The target is an RNA-binding S4 domain-containing protein: MSTRIDAWVWSVRLFKTRSAAAEACRAGHVKLNDATVKPAQAVSVGDTVRAWVNHREYVYEVTALVSKRVGAPVARQCYIDHSPPPPSKELLSSIPQRDRGAGRPTKKERRETDRLRGRA

The starting binder is a nanobody, numbered sequentially along its chain: QVQLQESGGGLVQPGGSLRLSCAASGRNLSKYARSWFRQAPGKEREFVAVAVSSRKPPFYADSVQGRFTVSRDDAKNTVYLQMNSLKPEDTAVYYCAISQSLGDSENVDYWGQGTQVTVSA

All structures and outcomes here are computed, so "better" and "worse" describe predictions, not measured affinities.

## Variant 1: K31R/K56Q

The binder's K31, in CDR1, rests against target V45. K56, in CDR2, lies against target T63, Q77, Y79 and I80 and hydrogen-bonds to the backbone of R76 and Y79.

With K31R/K56Q, the predicted interaction is badly undermined. The binder has no reliable placement, so contacts cannot explain the loss, and neither mutation can be blamed alone.

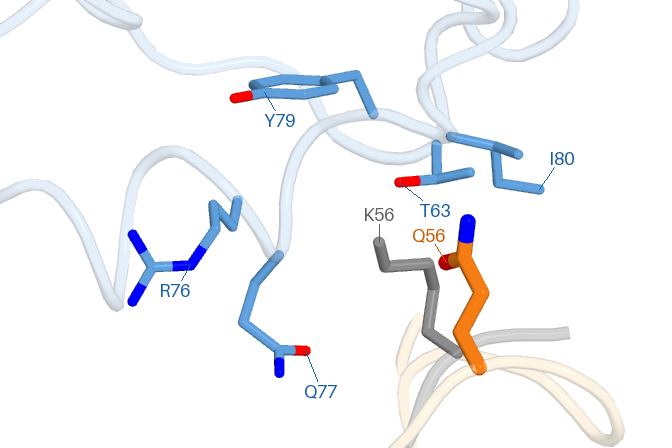
K56Q overlaid on the earlier pose near target T63, R76, Q77, Y79 and I80, with the old side chain gray, the new one orange and target residues blue. The close-ups each come from a single predicted structure, whose polar contacts are dashed; the description keeps to bonds found in a majority of the models.

## Variant 2: K56D/P57N

This pair changes K56 along with its neighbor P57, whose backbone hydrogen-bonds to target Q77.

The binder carrying K56D/P57N falls far short of the running best in predicted binding, and its position is uncertain. A short, negative aspartate may be a poor partner for the target's backbone carbonyls, or losing proline may loosen the loop.

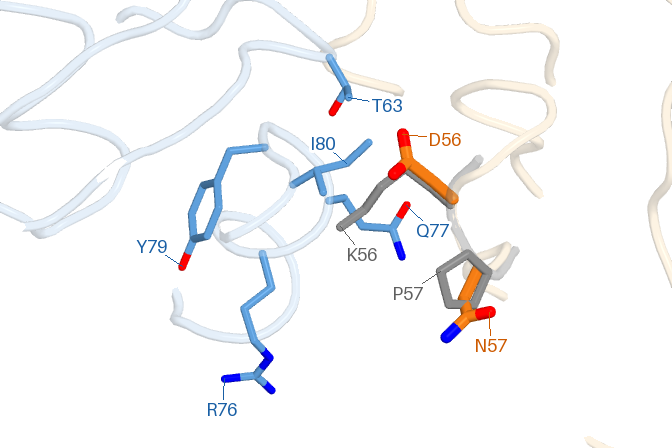
K56D/P57N overlaid on the earlier pose near target T63, R76, Q77, Y79 and I80.

## Variant 3: R55N/D104W

The binder's R55, in CDR2, forms a salt bridge with target E61 and leans on I80. D104, in CDR3, only grazes target K68.

The R55N/D104W change seems to hurt predicted binding severely, and no convincing complex emerges. Neutral asparagine cannot keep the salt bridge, though the bulky tryptophan could also be responsible.

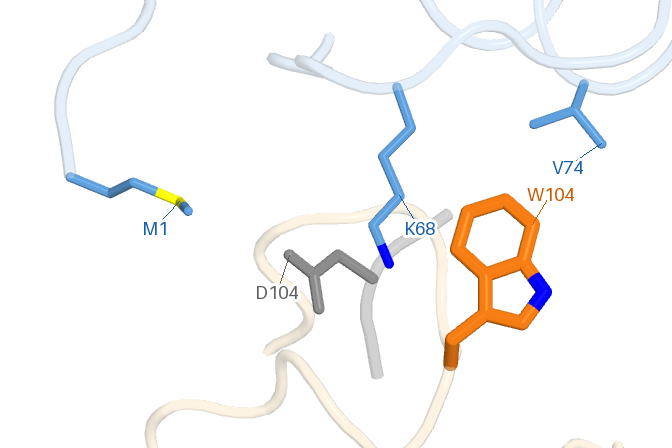
D104W overlaid on the earlier pose near target M1, K68 and V74.

## Variant 4: K31F/V52A/S101Q/G103S

These mutations span all three binding loops. K31 touches target V45, V52 meets target T63 and Q77, and S101 sits against target L65. G103 has no consistent partner.

Predicted affinity for this variant drops sharply. With four mutations and no dependable structure, the cause stays open.

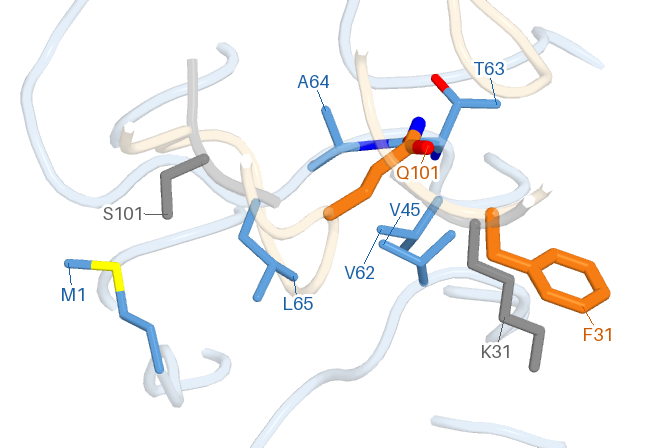
S101Q and K31F overlaid on the earlier pose near target M1, V45 and V62 through L65.

## Variant 5: L102N

Let's talk about L102N. This CDR3 leucine nestles against target A64 and C78, while its backbone hydrogen-bonds to that of target L65.

The mutation greatly weakens predicted binding and leaves the pose unresolved. Asparagine is close to leucine in size but polar, which suggests that this patch of the target needs a hydrophobic partner.

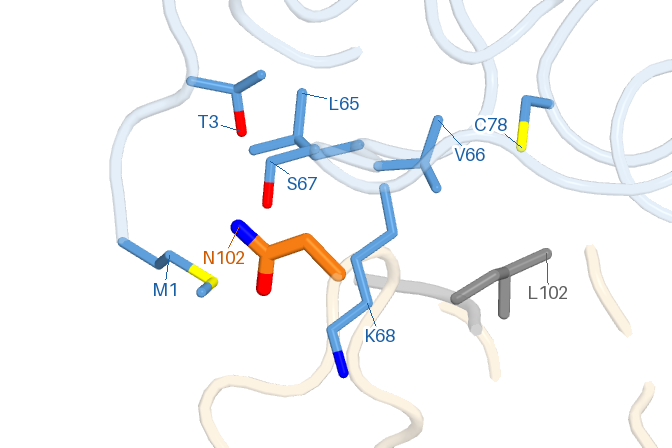
L102N overlaid on the earlier pose near target L65, V66, S67 and C78.

## Variant 6: V52I/F59Y

In CDR2, V52 and F59 both touch target Q77, and V52 also meets target T63. The mutations add just a methylene and a hydroxyl, respectively.

With V52I/F59Y, affinity is expected to fall steeply. The binder cannot be placed with confidence. Space around target Q77 may be tight, but the two additions are not tested separately.

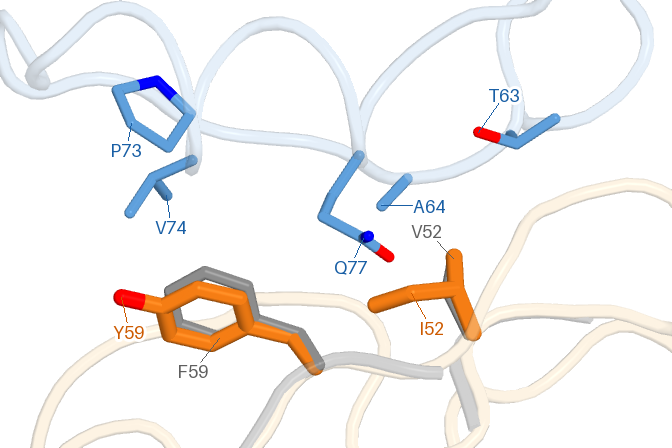
V52I/F59Y overlaid on the earlier pose near target T63, A64, P73, V74 and Q77.

## Variant 7: Q100N/L102A

The binder's Q100 and L102 both pair backbone to backbone with target L65, and the leucine side chain covers target A64 and C78.

Due to Q100N/L102A, the modelled interaction is greatly weakened, with no trustworthy pose. Alanine is probably too small to cover the same patch, although Q100N may contribute.

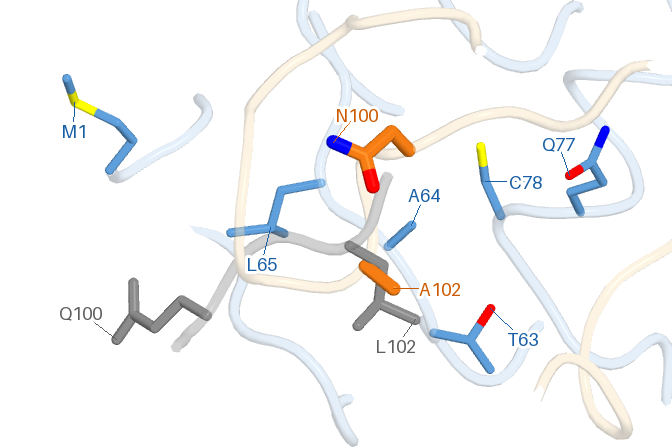
Q100N/L102A with target M1, T63, A64, L65, Q77 and C78.

## Variant 8: G103M

G103, in CDR3, makes no lasting contact with the target. Methionine gives it a long, flexible, nonpolar side chain.

The binder carrying G103M underperforms the running best, still the starting design, in predicted binding. Its placement is too uncertain for contacts to explain why.

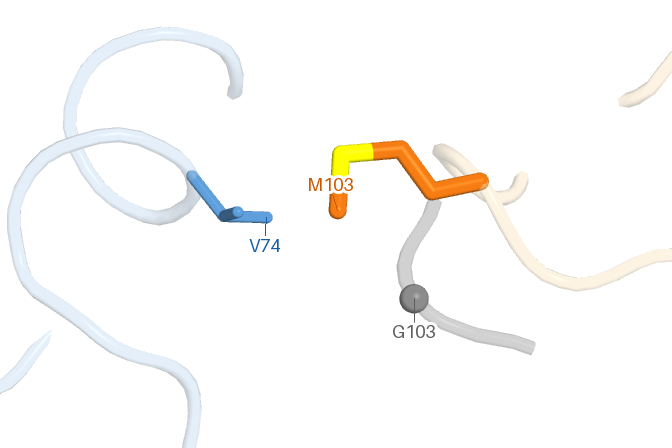
G103M overlaid on the earlier pose near target V74.

## Variant 9: S54T/Q100L/S101Y/N107K

S54, in CDR2, has no regular partner on the target. In CDR3, Q100 bonds to the backbone of target L65, S101 rests on that same residue, and N107 brushes target M1.

The combined change seems to help predicted binding a great deal, and this variant becomes the running best.

Y101 now lies along target L65, V66 and S67, hydrogen-bonding to T3 and the backbone of M1. The binder's L100 keeps the backbone pairing, T54 stays unengaged, and K107 only skims target S67. The tyrosine's broad footprint is a plausible source of the gain, but no variant isolates it.

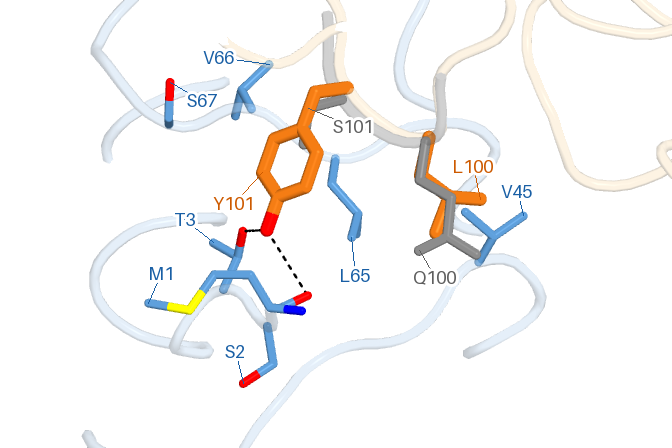
Q100L and S101Y with target M1, S2, T3, V45, L65, V66 and S67.

## Variant 10: D104H

In the new running best, the binder's D104 hydrogen-bonds to target S67.

Predicted affinity for the D104H variant plunges, and no clear binding mode remains. A compact carboxylate is a good hydrogen-bond acceptor, and the larger, mostly neutral histidine may be unable to reproduce its fit.

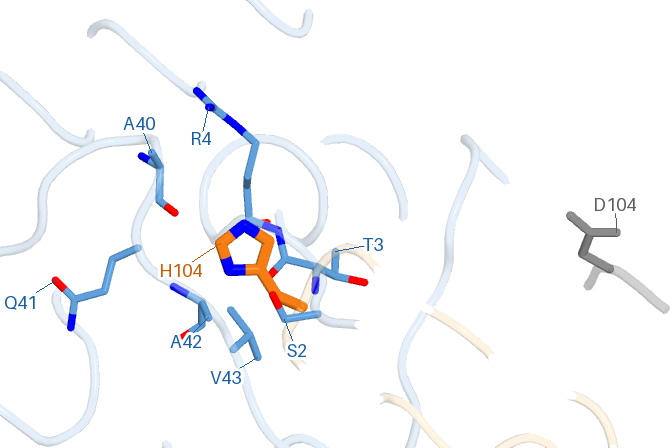
D104H overlaid on the earlier pose, with target S2 through R4 and A40 through V43.

## Variant 11: P58A/L102F

Consider P58A/L102F. The binder's P58, in CDR2, has only glancing contact with target Q77, whereas L102 sits against target A64, Q77 and C78.

The pair does heavy damage to predicted binding, leaving the pose in doubt. Phenylalanine is hydrophobic, but its ring may be too large for the leucine's spot. Removing proline could also alter the shape of CDR2.

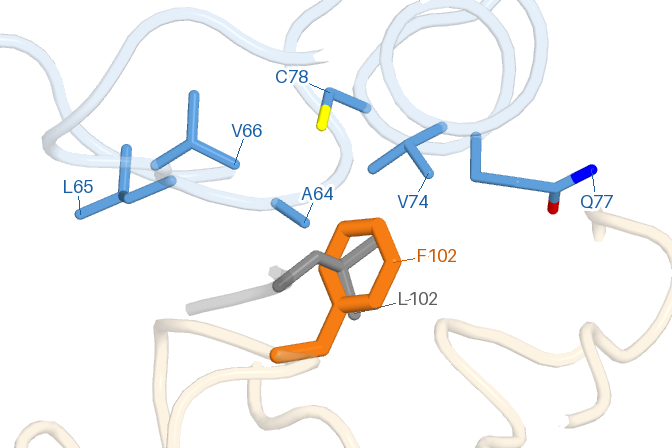
L102F with target A64, L65, V66, V74, Q77 and C78.

## Variant 12: K56Q

K56Q returns on its own. The lysine still touches target T63, Q77, Y79 and I80 and bonds to the backbone of R76 and Y79.

Given K56Q, affinity is expected to increase, and the mutation joins the running best.

Q56 hydrogen-bonds to target T63 and the backbone of Q77 and Y79, while staying against I80. The pose shifts, and the binder's F59 gains contact with target V74. An amide can both donate and accept hydrogen bonds, which may suit this site better than lysine, a donor only. The loss in variant 1 could therefore reflect K31R or the different surrounding sequence.

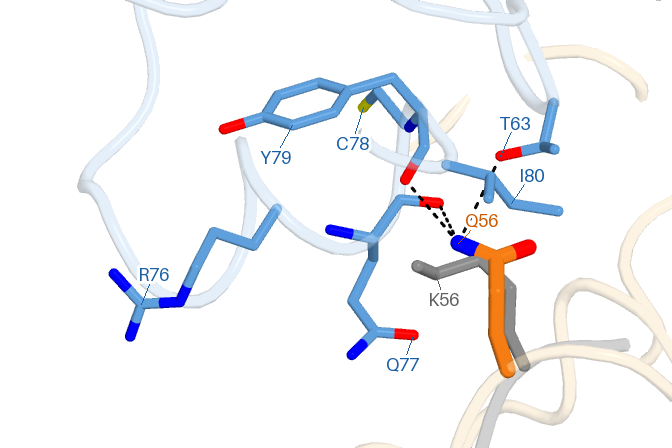
K56Q with target T63 and R76 through I80.

## Variant 13: V52Y/P57L/F59L/L102W

In CDR2, V52 touches target T63, the P57 backbone bonds to target Q77, and F59 lies on the target helix at P73, V74 and Q77. In CDR3, L102 still covers target A64, Q77 and C78.

These mutations severely undermine the predicted interaction, and no credible pose results. Crowding from the large rings at 52 and 102 is one possibility, though any of the four could matter.

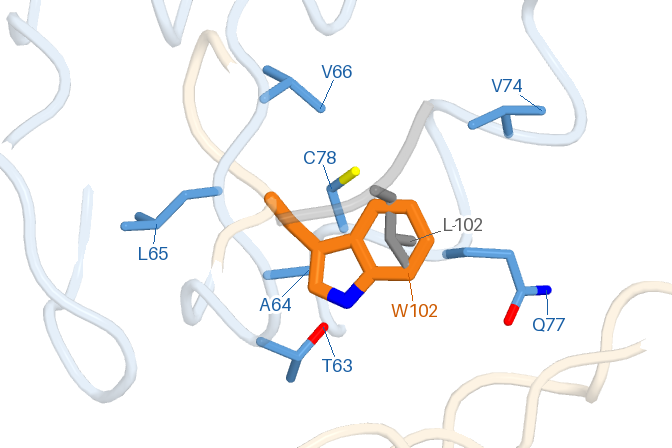
L102W overlaid on the earlier pose near target T63 through V66, V74, Q77 and C78.

## Variant 14: Y101F/L102I

The binder's Y101 hydrogen-bonds to target M1 and T3 and spans L65 through S67. Next to it, L102 meets target A64, Q77 and C78. The mutations remove a hydroxyl and move a branch point.

The binder carrying Y101F/L102I outperforms the running best in predicted binding and replaces it.

F101 gives up the hydrogen bonds but now presses against target M1, S2 and T3 as well as L65 through S67. I102 retains the leucine's contacts, backbone bond included. This suggests that the ring matters more than the hydroxyl at 101, though the gain belongs to the pair.

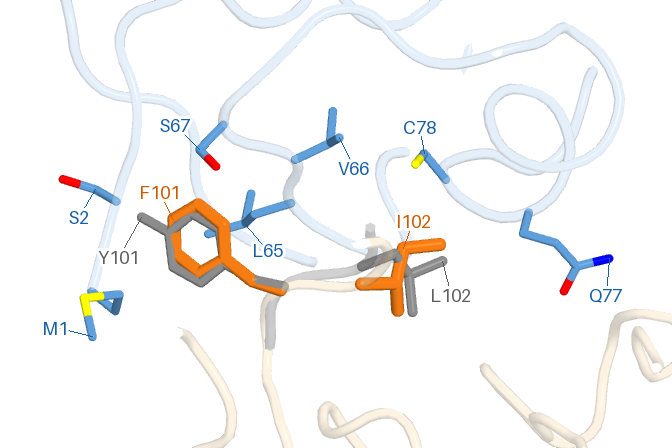
Y101F/L102I with target M1, S2, L65, V66, S67, Q77 and C78.

## Variant 15: L100F/G103M

The binder's L100 touches target V45 and pairs with the backbone of L65. G103 just reaches target K68.

The L100F/G103M change seems to help predicted binding, and both mutations are kept.

F100 preserves the backbone bond and spreads over target M1, V45 and L65, while M103 settles on target V74. Elsewhere in the binder, V52 picks up target A64, I102 picks up target V66, and K31 loses target V45. Wider hydrophobic coverage is the likely benefit. Since G103M alone sets back the starting design, either its effect depends on the surrounding sequence or L100F outweighs its cost.

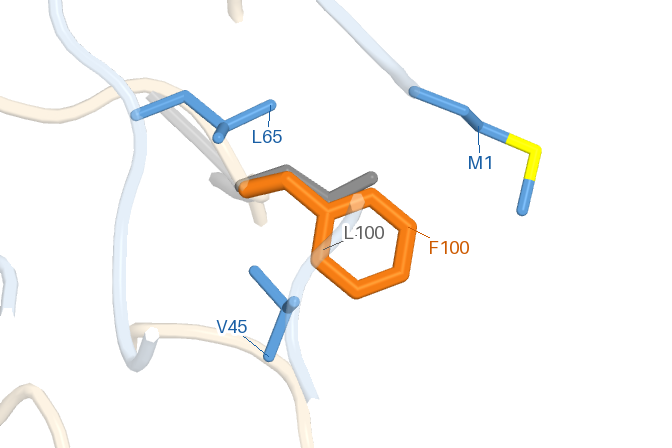
L100F with target M1, V45 and L65.

## What this target wants

The best design overall is variant 15, which carries S54T/K56Q/Q100F/S101F/L102I/G103M/N107K relative to the start. Its predicted binding is far better than the starting design's, and its interface is modelled with confidence.

Its sequence is: QVQLQESGGGLVQPGGSLRLSCAASGRNLSKYARSWFRQAPGKEREFVAVAVSTRQPPFYADSVQGRFTVSRDDAKNTVYLQMNSLKPEDTAVYYCAISFFIMDSEKVDYWGQGTQVTVSA

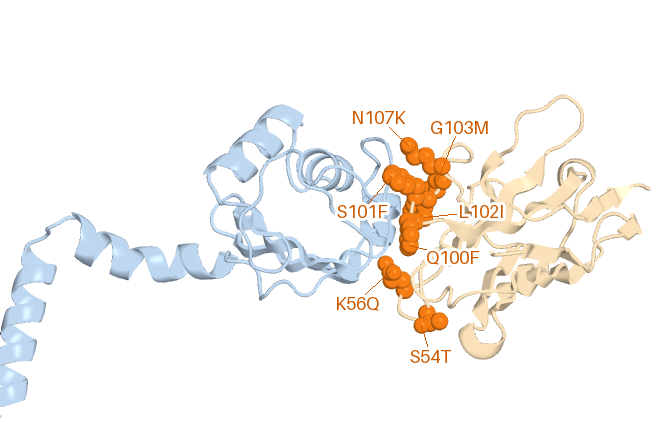
The final complex, with the target pale blue, the binder pale orange and side chains that differ from the start as orange spheres.

The predictions favor a binder that grips with CDR2 and CDR3. In CDR3, positions 100 and 102 pair with the backbone of target L65, surrounded by hydrophobic side chains. The favored combination has phenylalanines at 100 and 101 and a medium-sized aliphatic residue, isoleucine or leucine, at 102 against target A64 and C78. Methionine at 103 reaches target V74, but is supported only in the final combination. Aspartate at 104 supplies a hydrogen bond to target S67.

In CDR2, the predictions favor glutamine at 56, at least once CDR3 is remodelled, to bond with target T63 and the nearby backbone. The best design also keeps a small V52, a rigid P57, the R55 salt bridge to target E61, and F59 against the target helix. These four are only ever changed alongside other residues, so their individual importance is less certain.

The clearest things to avoid are asparagine at 102 and histidine at 104, each of which sharply lowers predicted binding on its own. Combinations that shrink 102 to alanine or enlarge it to an aromatic residue are also strongly disfavored.